# Point mutations in a minibinder against a DUF3846 protein

The target was the DUF3846 domain-containing protein from Lactobacillus crispatus.

Target sequence: MKDRKIKVVLVDVKKGTAESKVVADSLETYYKLLDCEAIDIAKRTIDGKEHDFIVDDNGLYNNKLVPSVINIDGKVQFVGNVIICNCDLEGIEQSLSSDEVKNILNRTIELHMPQSEQQDEVNSKMVIVD

Starting minibinder sequence: MLNILEFMAQLAKMLPDVPDHPQEALEELQDLYEEEAARSGRQGGDSDEAILRRALERFRARRPRRRRRRRRRRRR

Predicted starting complex, target first:
Amino acid sequence: MKDRKIKVVLVDVKKGTAESKVVADSLETYYKLLDCEAIDIAKRTIDGKEHDFIVDDNGLYNNKLVPSVINIDGKVQFVGNVIICNCDLEGIEQSLSSDEVKNILNRTIELHMPQSEQQDEVNSKMVIVD
Amino acid sequence: MLNILEFMAQLAKMLPDVPDHPQEALEELQDLYEEEAARSGRQGGDSDEAILRRALERFRARRPRRRRRRRRRRRR
């Protein structure tokens, strides 16, 4: 009855973090982590290995266009929170290995985001894909 | 490279004009924005808004307006 748990990387743009996390593989969990009502799943590679990127399907329409994933050419791939995981041949989300988590977390960069409405400056962490 | 912050700031100002596409459209919009920015530097410095508006016009020419949103499945 319990949802299965998978190890993922969560990029949280409000906290400015990219961290590993064990989460339930469920739509409800993804909605909460992404603060959204609809998700999309895209595929990108990191060091030649393909991963799933679970994102807000309507992310371009929210007012928080904070980059969370860029590629090596500096092109913004996604904005807002992102869940990074693997996918099996059946299309079911799977855990990242510990080595994959370490590799992904070592491929991050900070972007300094000046915020005119906030008194504090905000650093976002972005994961770098191929 | 130099203009992620500029691109994101201009996109936020013009968000109502952004086509109804998933986040996968971001790279194409950024490419067009950077191309138009380079043209503006050669031709005498258009405003950032004018640059993004031309990029959006080119983007829409490649992707005709649709009446309903393009939606991916909630989960696969």
């Amino acid at each position: 009855m319990k949802d299965r748990k998978i190890k993922v990387v969560l990029v949280d743009v409000k906290k400015g973090t990219a961290e590993s996390k064990v989460v339930a593989d469920s739509l409800e969990t993804y909605y909460k982590l992404l603060d959204c009502e609809a998700i999309d799943i895209a595929k990108r590679t990191i060091d030649g290995k393909e991963h799933d990127f679970i994102v807000d399907d309507n992310g371009l329409y929210n007012n928080k266009l904070v980059p969370s994933v860029i590629n090596i050419d500096g092109k913004v791939q996604f904005v807002g929170n992102v869940i990074i995981c693997n996918c099996d041949l059946e299309g079911i989300e799977q855990s990242l290995s510990s080595d994959e988590v370490k590799n992904i977390l070592n491929r991050t960069i900070e972007l300094h985001m000046p915020q005119s409405e906030q008194q504090d400056e905000v650093n976002s962490k972005m994961v770098i894909v191929d | 490279m130099l203009n992620i912050l500029e691109f994101m700031a201009q996109l936020a100002k013009m968000l109502p004009d952004v086509p109804d596409h998933p986040q996968e459209a971001l790279e194409e919009l950024q490419d067009l924005y950077e191309e138009e920015a380079a043209r503006s530097g050669r031709q005498g410095g258009d405003s950032d808004e004018a640059i993004l508006r031309r990029a959006l016009e080119r983007f829409r020419a490649r992707r005709p307006r649709r009446r309903r949103r393009r939606r991916r499945r909630r989960r696969r």

Binding was never measured, and every structure and outcome described here is a computed prediction.

## 1. D17G

The starting design served as the first incumbent, the best design so far. D17G removed the side chain of its Asp17, a helix 1 residue with no consistent contact with the target.

The mutant came out far behind in the prediction and could not be placed reliably on the target. Lost contacts did not explain this, though glycine's flexibility may have loosened the end of the helix.

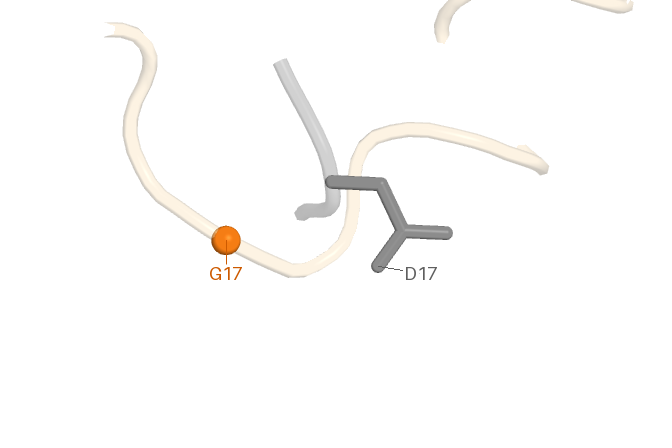
D17G is overlaid on the incumbent's pose, with the old side chain gray and the new residue orange; target residues, blue in close-ups, are too distant to appear. Each close-up shows one of several predicted models, with close polar atoms joined by dashes; only those that persist from model to model count as bonds in the text.

## 2. R71Y

Binder Arg71, in the arginine-rich tail, only grazed target Ala38 and Asp57. R71Y exchanged its positive charge for an aromatic ring.

Predicted binding was essentially unchanged, and the starting design was kept. Tyr71 brushed target Ile39, while binder Gln23 stopped packing against target Val55. Neither side chain at position 71 seemed engaged enough to matter much here.

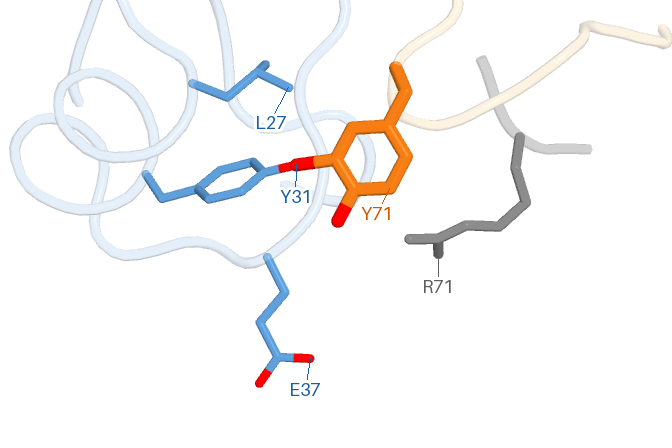
R71Y is shown near target Leu27, Tyr31 and Glu37, with the earlier binder laid onto the mutant's pose.

## 3. E34D

In binder helix 2, Glu34 formed a salt bridge with target Lys75. E34D shortened the side chain by one methylene group while keeping its charge.

The modelled interaction got stronger, and this mutant became the incumbent. Asp34 retained the salt bridge, although binder Glu27 lost its hydrogen bond to target Gln77. The contacts gave no clear reason for the gain, but a shorter acid may give up less freedom when it pairs with lysine.

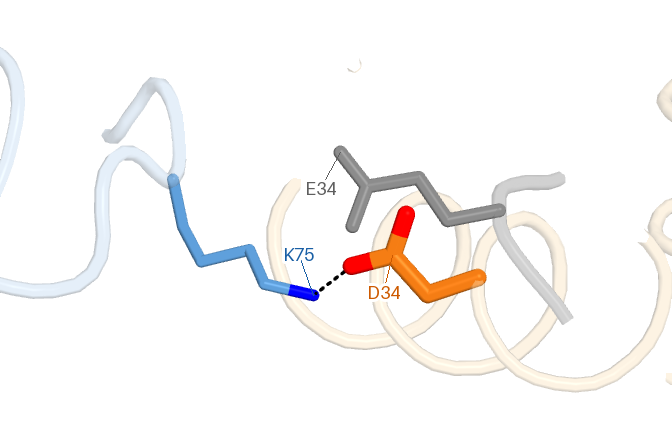
E34D is shown beside target Lys75.

## 4. E27R

In the new incumbent, Glu27 of helix 2 lightly touched target Asn71, Lys75, Val76 and Gln77. E27R reversed its charge.

The mutation was predicted to destabilize the complex severely, leaving no dependable binding arrangement. A long, positive side chain probably sat poorly beside target Lys75, where glutamate had offered a complementary charge.

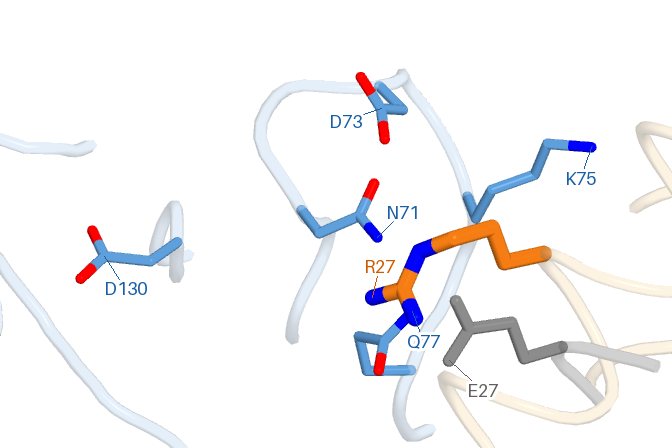
E27R is overlaid on the incumbent's pose near target Asn71, Asp73, Lys75, Gln77 and Asp130.

## 5. R67P

R67P put proline into the binder's tail in place of Arg67, which had no persistent partner on the target.

This mutant scored far below the incumbent, and its position on the target was uncertain. No direct contact accounted for the drop. Proline may have restricted the tail's path, or the lost charge may have mattered at a distance.

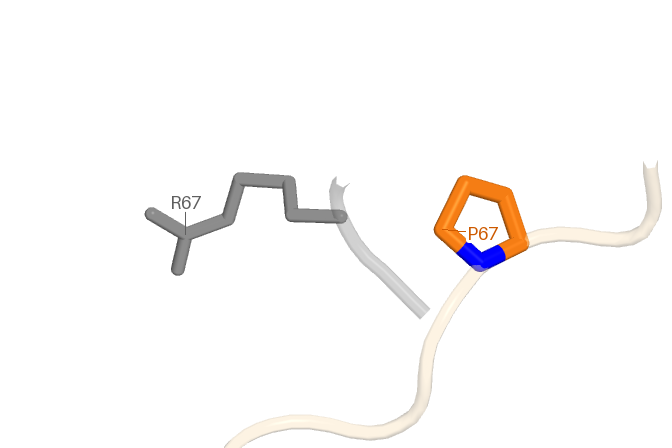
R67P is overlaid on the incumbent's pose, with no target residue near enough to draw.

## 6. R74V

Further along the tail, binder Arg74 rested against target Ile41. R74V substituted a short, branched, nonpolar side chain.

Predicted binding weakened sharply, and no well-defined complex emerged. Although valine is a reasonable partner for isoleucine, it lacks arginine's reach and positive charge, either of which may have helped position the tail.

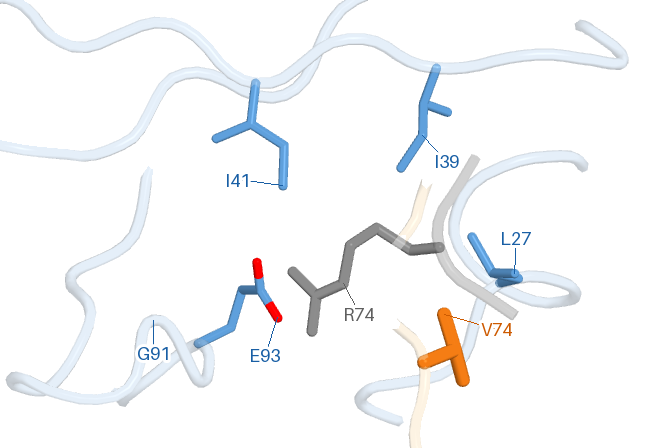
R74V is overlaid on the incumbent's pose near target Ile39, Ile41 and Glu93.

## 7. Q23W

Gln23, in binder helix 2, nestled against target Val55, Gly59, Leu60 and Phe78 and hydrogen-bonded to the backbone of target Asp56 and Val79. Q23W replaced its amide with a bulky indole.

The prediction put the mutant far behind, without a trustworthy placement. Glutamine can both donate and accept hydrogen bonds in a confined space. Tryptophan probably crowded the site and could not reproduce that pairing.

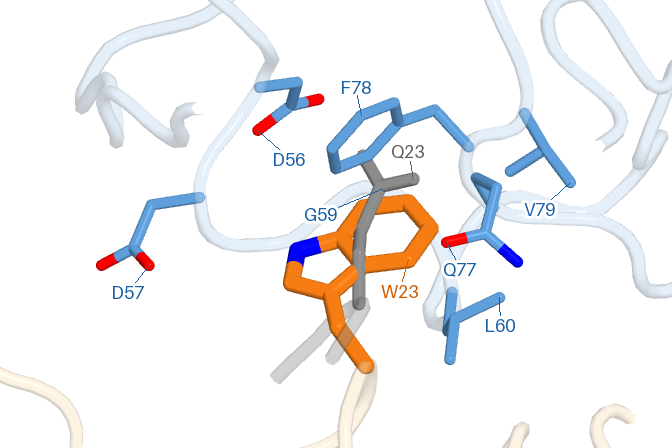
Q23W is shown among target Asp56, Gly59, Leu60, Phe78 and Val79.

## 8. L26R

One turn along helix 2, binder Leu26 lay against target Leu60 and Phe78. L26R introduced a longer, charged side chain.

The modelled interaction became much weaker, and the binder had no convincing orientation. This nonpolar patch likely suited leucine's size and shape, whereas arginine would need more room and would be costly to remove from water.

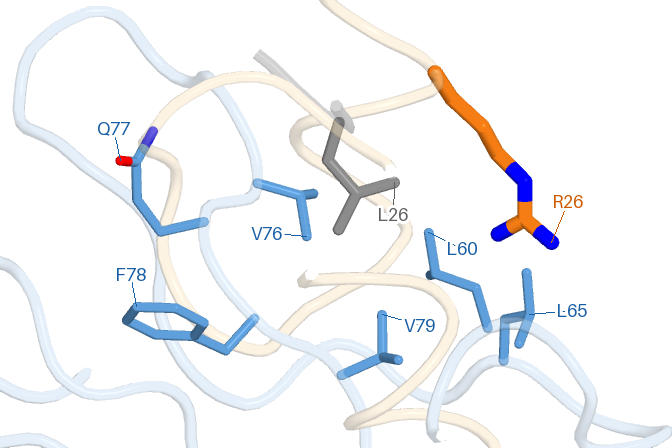
L26R is overlaid on the incumbent's pose near target Leu60, Leu65, Val76 and Phe78.

## 9. M8L

From helix 1, binder Met8 contacted target Leu65, Pro67 and Val76. M8L kept the position hydrophobic but changed its shape.

The mutation was predicted to weaken binding greatly, and the bound geometry was left unresolved. Methionine's flexible, unbranched chain may have reached between these residues in a way that the shorter, forked leucine could not.

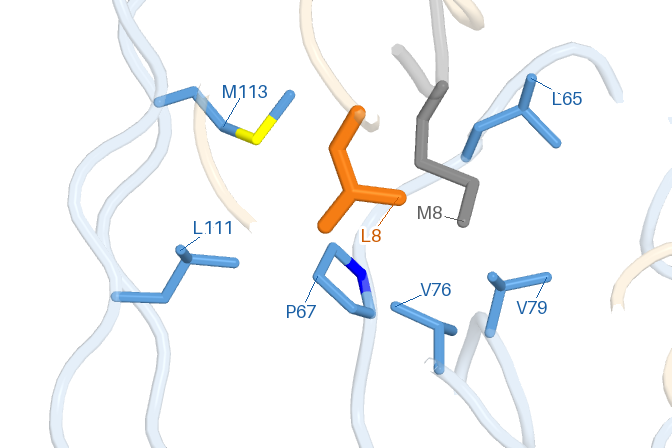
M8L is shown with target Leu65, Pro67, Val76, Leu111 and Met113.

## 10. E27L

E27L placed a nonpolar side chain at binder Glu27, which skimmed target Asn71, Lys75, Val76 and Gln77.

The mutant scored below the incumbent. Binder Leu27 made only glancing contact with target Arg44, Lys75, Val76 and Gln77. Elsewhere, binder Leu5 gained packing against target Pro114, binder Pro22 settled against target Leu60, and binder Leu26 shifted from target Leu60 to Val76. These changes apparently did not repay the loss of a negative charge near target Lys75.

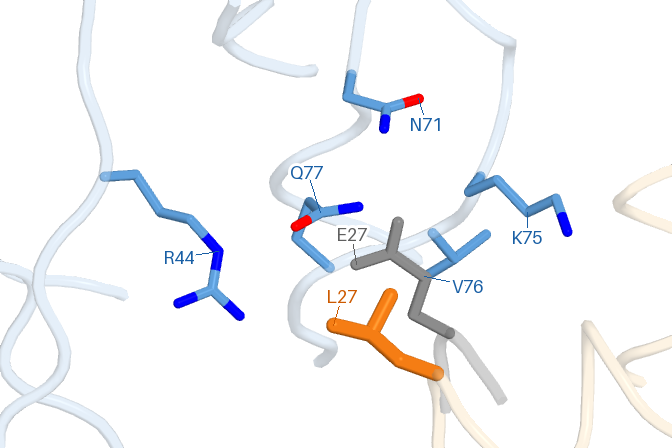
E27L is shown with target Arg44, Asn71, Lys75, Val76 and Gln77.

## 11. L26W

L26W enlarged binder Leu26, the helix 2 partner of target Leu60 and Phe78, to an aromatic side chain.

The complex was predicted to be far less stable, with no reliable fit between the proteins. Since both arginine and tryptophan fared badly, limited space was a plausible shared cause. Hydrophobic character alone did not seem sufficient.

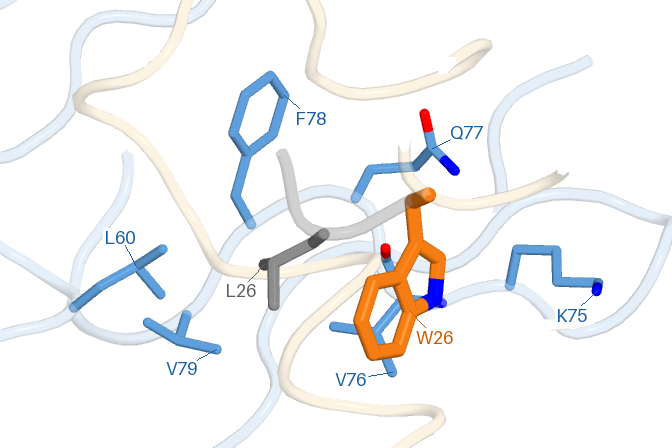
L26W is overlaid on the incumbent's pose near target Leu60, Val76 and Phe78.

## 12. D20N

Binder Asp20, in the loop between helices 1 and 2, hydrogen-bonded through its backbone to target Tyr61. D20N swapped its carboxylate for a neutral amide of similar size.

This mutant fell far behind in the prediction, and its docking was uncertain. Asparagine could have made the same backbone bond, so that contact did not explain the result. Aspartate's charge may have helped hold the loop in shape.

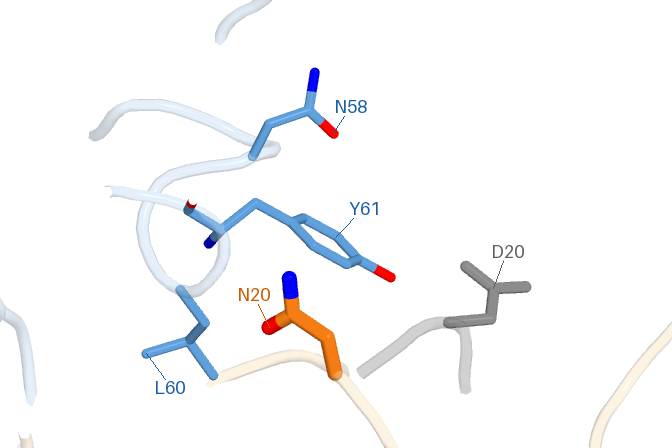
D20N is overlaid on the incumbent's pose near target Asn58, Leu60 and Tyr61.

## 13. Q30V

Gln30 of binder helix 2 lay along target Lys75 and Val76, hydrogen-bonding through its own backbone to the former and through its side chain to the backbone of the latter. Q30V made it short and nonpolar.

A large loss of binding was predicted, and no clear binding mode remained. Valine has no amide to offer the target backbone, and its branching close to the main chain may also have disfavored the helix.

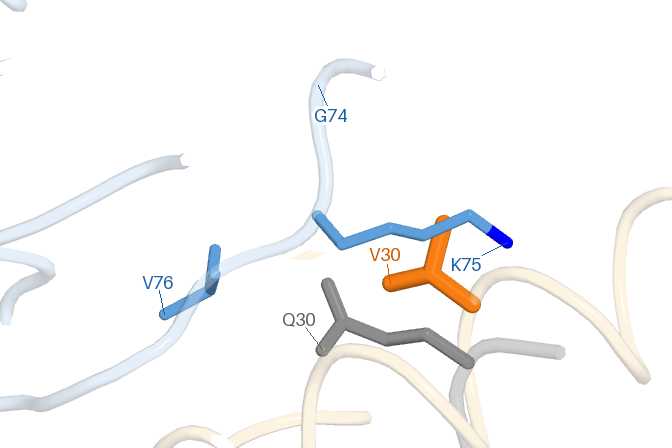
Q30V is overlaid on the incumbent's pose near target Gly74, Lys75 and Val76.

## 14. E27G

E27G removed the side chain of binder Glu27, which sat loosely against target Asn71, Lys75, Val76 and Gln77.

The modelled interaction got weaker. Gly27 formed a backbone-to-backbone hydrogen bond with target Val76, and the backbone of binder Glu24 bonded to target Arg44. Binder Leu26 gained packing against target Val76 while binder Gln30 lost it. Across the mutants at position 27, removing the charge hurt and reversing it hurt more, suggesting that the acid mattered despite its light contacts.

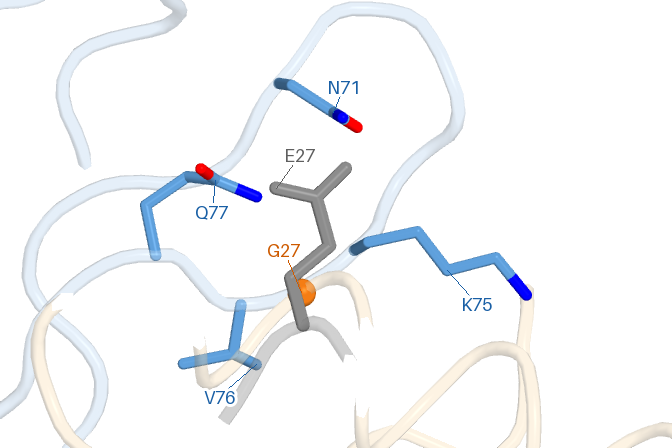
E27G is shown with target Asn71, Lys75, Val76 and Gln77.

## 15. R74E

R74E reversed the charge of binder Arg74, the tail residue that leaned on target Ile41.

The mutant scored far below the incumbent and could not be positioned with confidence. Together with the valine result, this suggested a need for arginine's length or charge, perhaps because target Glu93 lay nearby. The packing contact alone did not explain so large an effect.

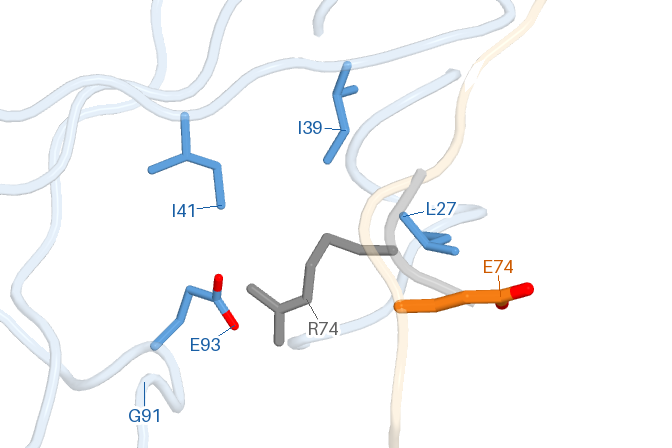
R74E is shown with target Ile39, Ile41, Gly91 and Glu93.

## 16. Q30I

Q30I put isoleucine in place of binder Gln30, which both packed and hydrogen-bonded along target Lys75 and Val76.

The mutation was predicted to destabilize the complex heavily, and no credible arrangement was found. Isoleucine's extra bulk did not rescue what valine had lost. Both lack the amide and branch near the backbone, so the same causes probably applied.

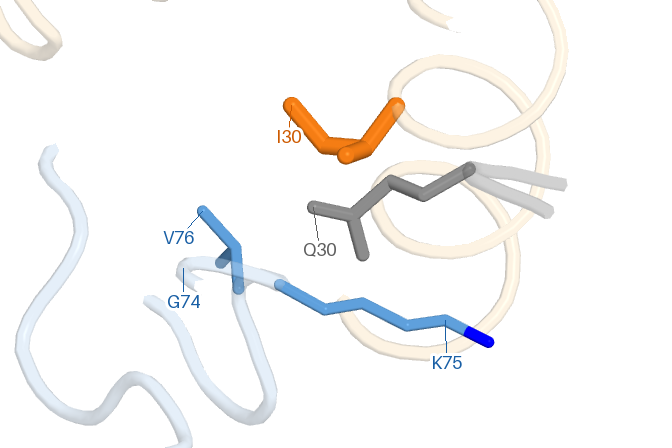
Q30I is shown beside target Gly74, Lys75 and Val76.

## 17. P22A

Binder Pro22, in the loop just before helix 2, made only faint contact with target Leu60. P22A replaced its ring with a methyl side chain.

In the prediction, the mutant trailed far behind and lacked a settled position. So slight a contact hardly explained this. Proline's rigidity may instead have organized the loop and aimed neighboring binder Gln23 at the target.

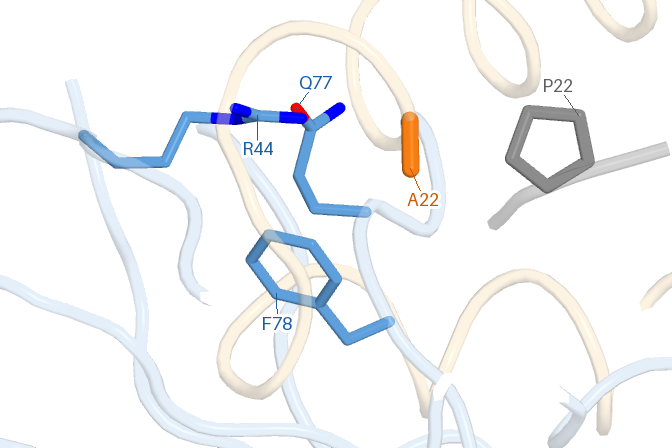
P22A is overlaid on the incumbent's pose with target Arg44, Gln77 and Phe78.

## 18. L5A

In binder helix 1, Leu5 packed against target Leu111 and Met113. L5A trimmed its side chain to a methyl group.

The mutation was predicted to strengthen binding greatly and joined E34D in the new incumbent. Ala5 still contacted target Met113 but no longer Leu111, and binder Glu27 regained its hydrogen bond to target Gln77. The smaller residue may have let the helices seat more comfortably, though the contacts did not establish this.

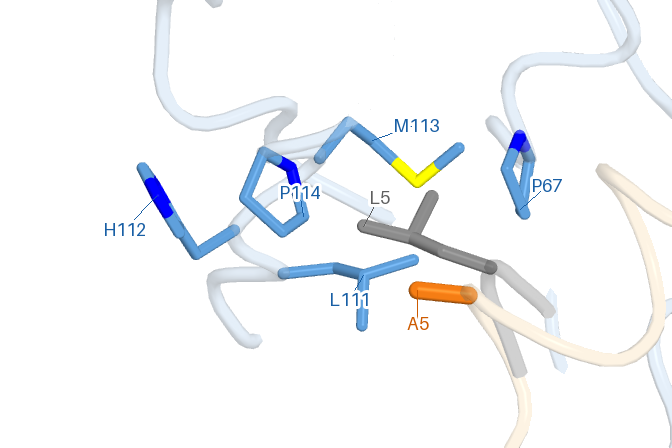
L5A is shown with target Pro67, Leu111, His112, Met113 and Pro114.

## The best design and what the predictions favored

The best design was L5A+E34D, which came out far ahead of the start and had a confidently predicted interface.

Final sequence: MLNIAEFMAQLAKMLPDVPDHPQEALEELQDLYDEEAARSGRQGGDSDEAILRRALERFRARRPRRRRRRRRRRRR

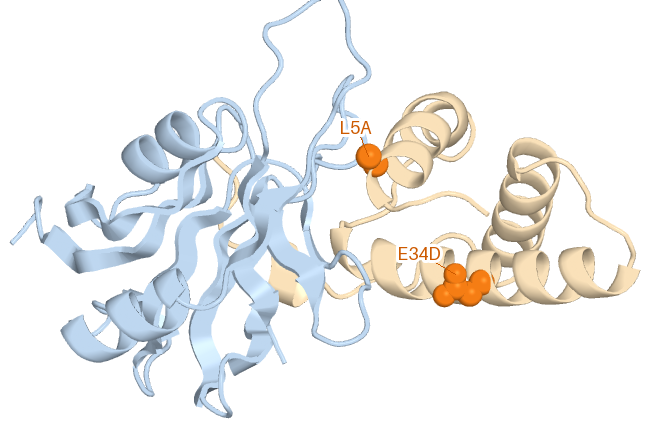
The whole final complex is shown with the target pale blue, the binder pale orange and the L5A+E34D side chains as orange spheres.

The predictions favored closely fitted nonpolar side chains: binder Met8 against target Leu65, Pro67 and Val76, binder Leu26 against target Leu60 and Phe78, and a small alanine at binder position 5 against target Met113. Binder Ile4, Leu11, Ala12 and Leu15 extended this surface over target Leu111, Leu65 and Leu60, but were never varied.

Where the target offered backbone groups, glutamine was preferred, with binder Gln23 bonding to target Asp56 and Val79 and binder Gln30 to target Val76. Around target Lys75, the predictions favored acids, namely glutamate at binder position 27 and aspartate over glutamate at 34. Binder Asp31 and Glu24, both untested, formed salt bridges with target Lys75 and Arg44 respectively. In the binder's tail, Arg71 rested on target Asp40 and Arg72 paired with target Asp57.

The predictions argued against greater bulk at binder positions 23 and 26, leucine at 8, branched nonpolar residues at 30 and loss of the acid at 27. They also favored keeping binder Asp17, Asp20, Pro22, Arg67 and Arg74, where sparse side-chain contact with the target did not make a residue safe to replace.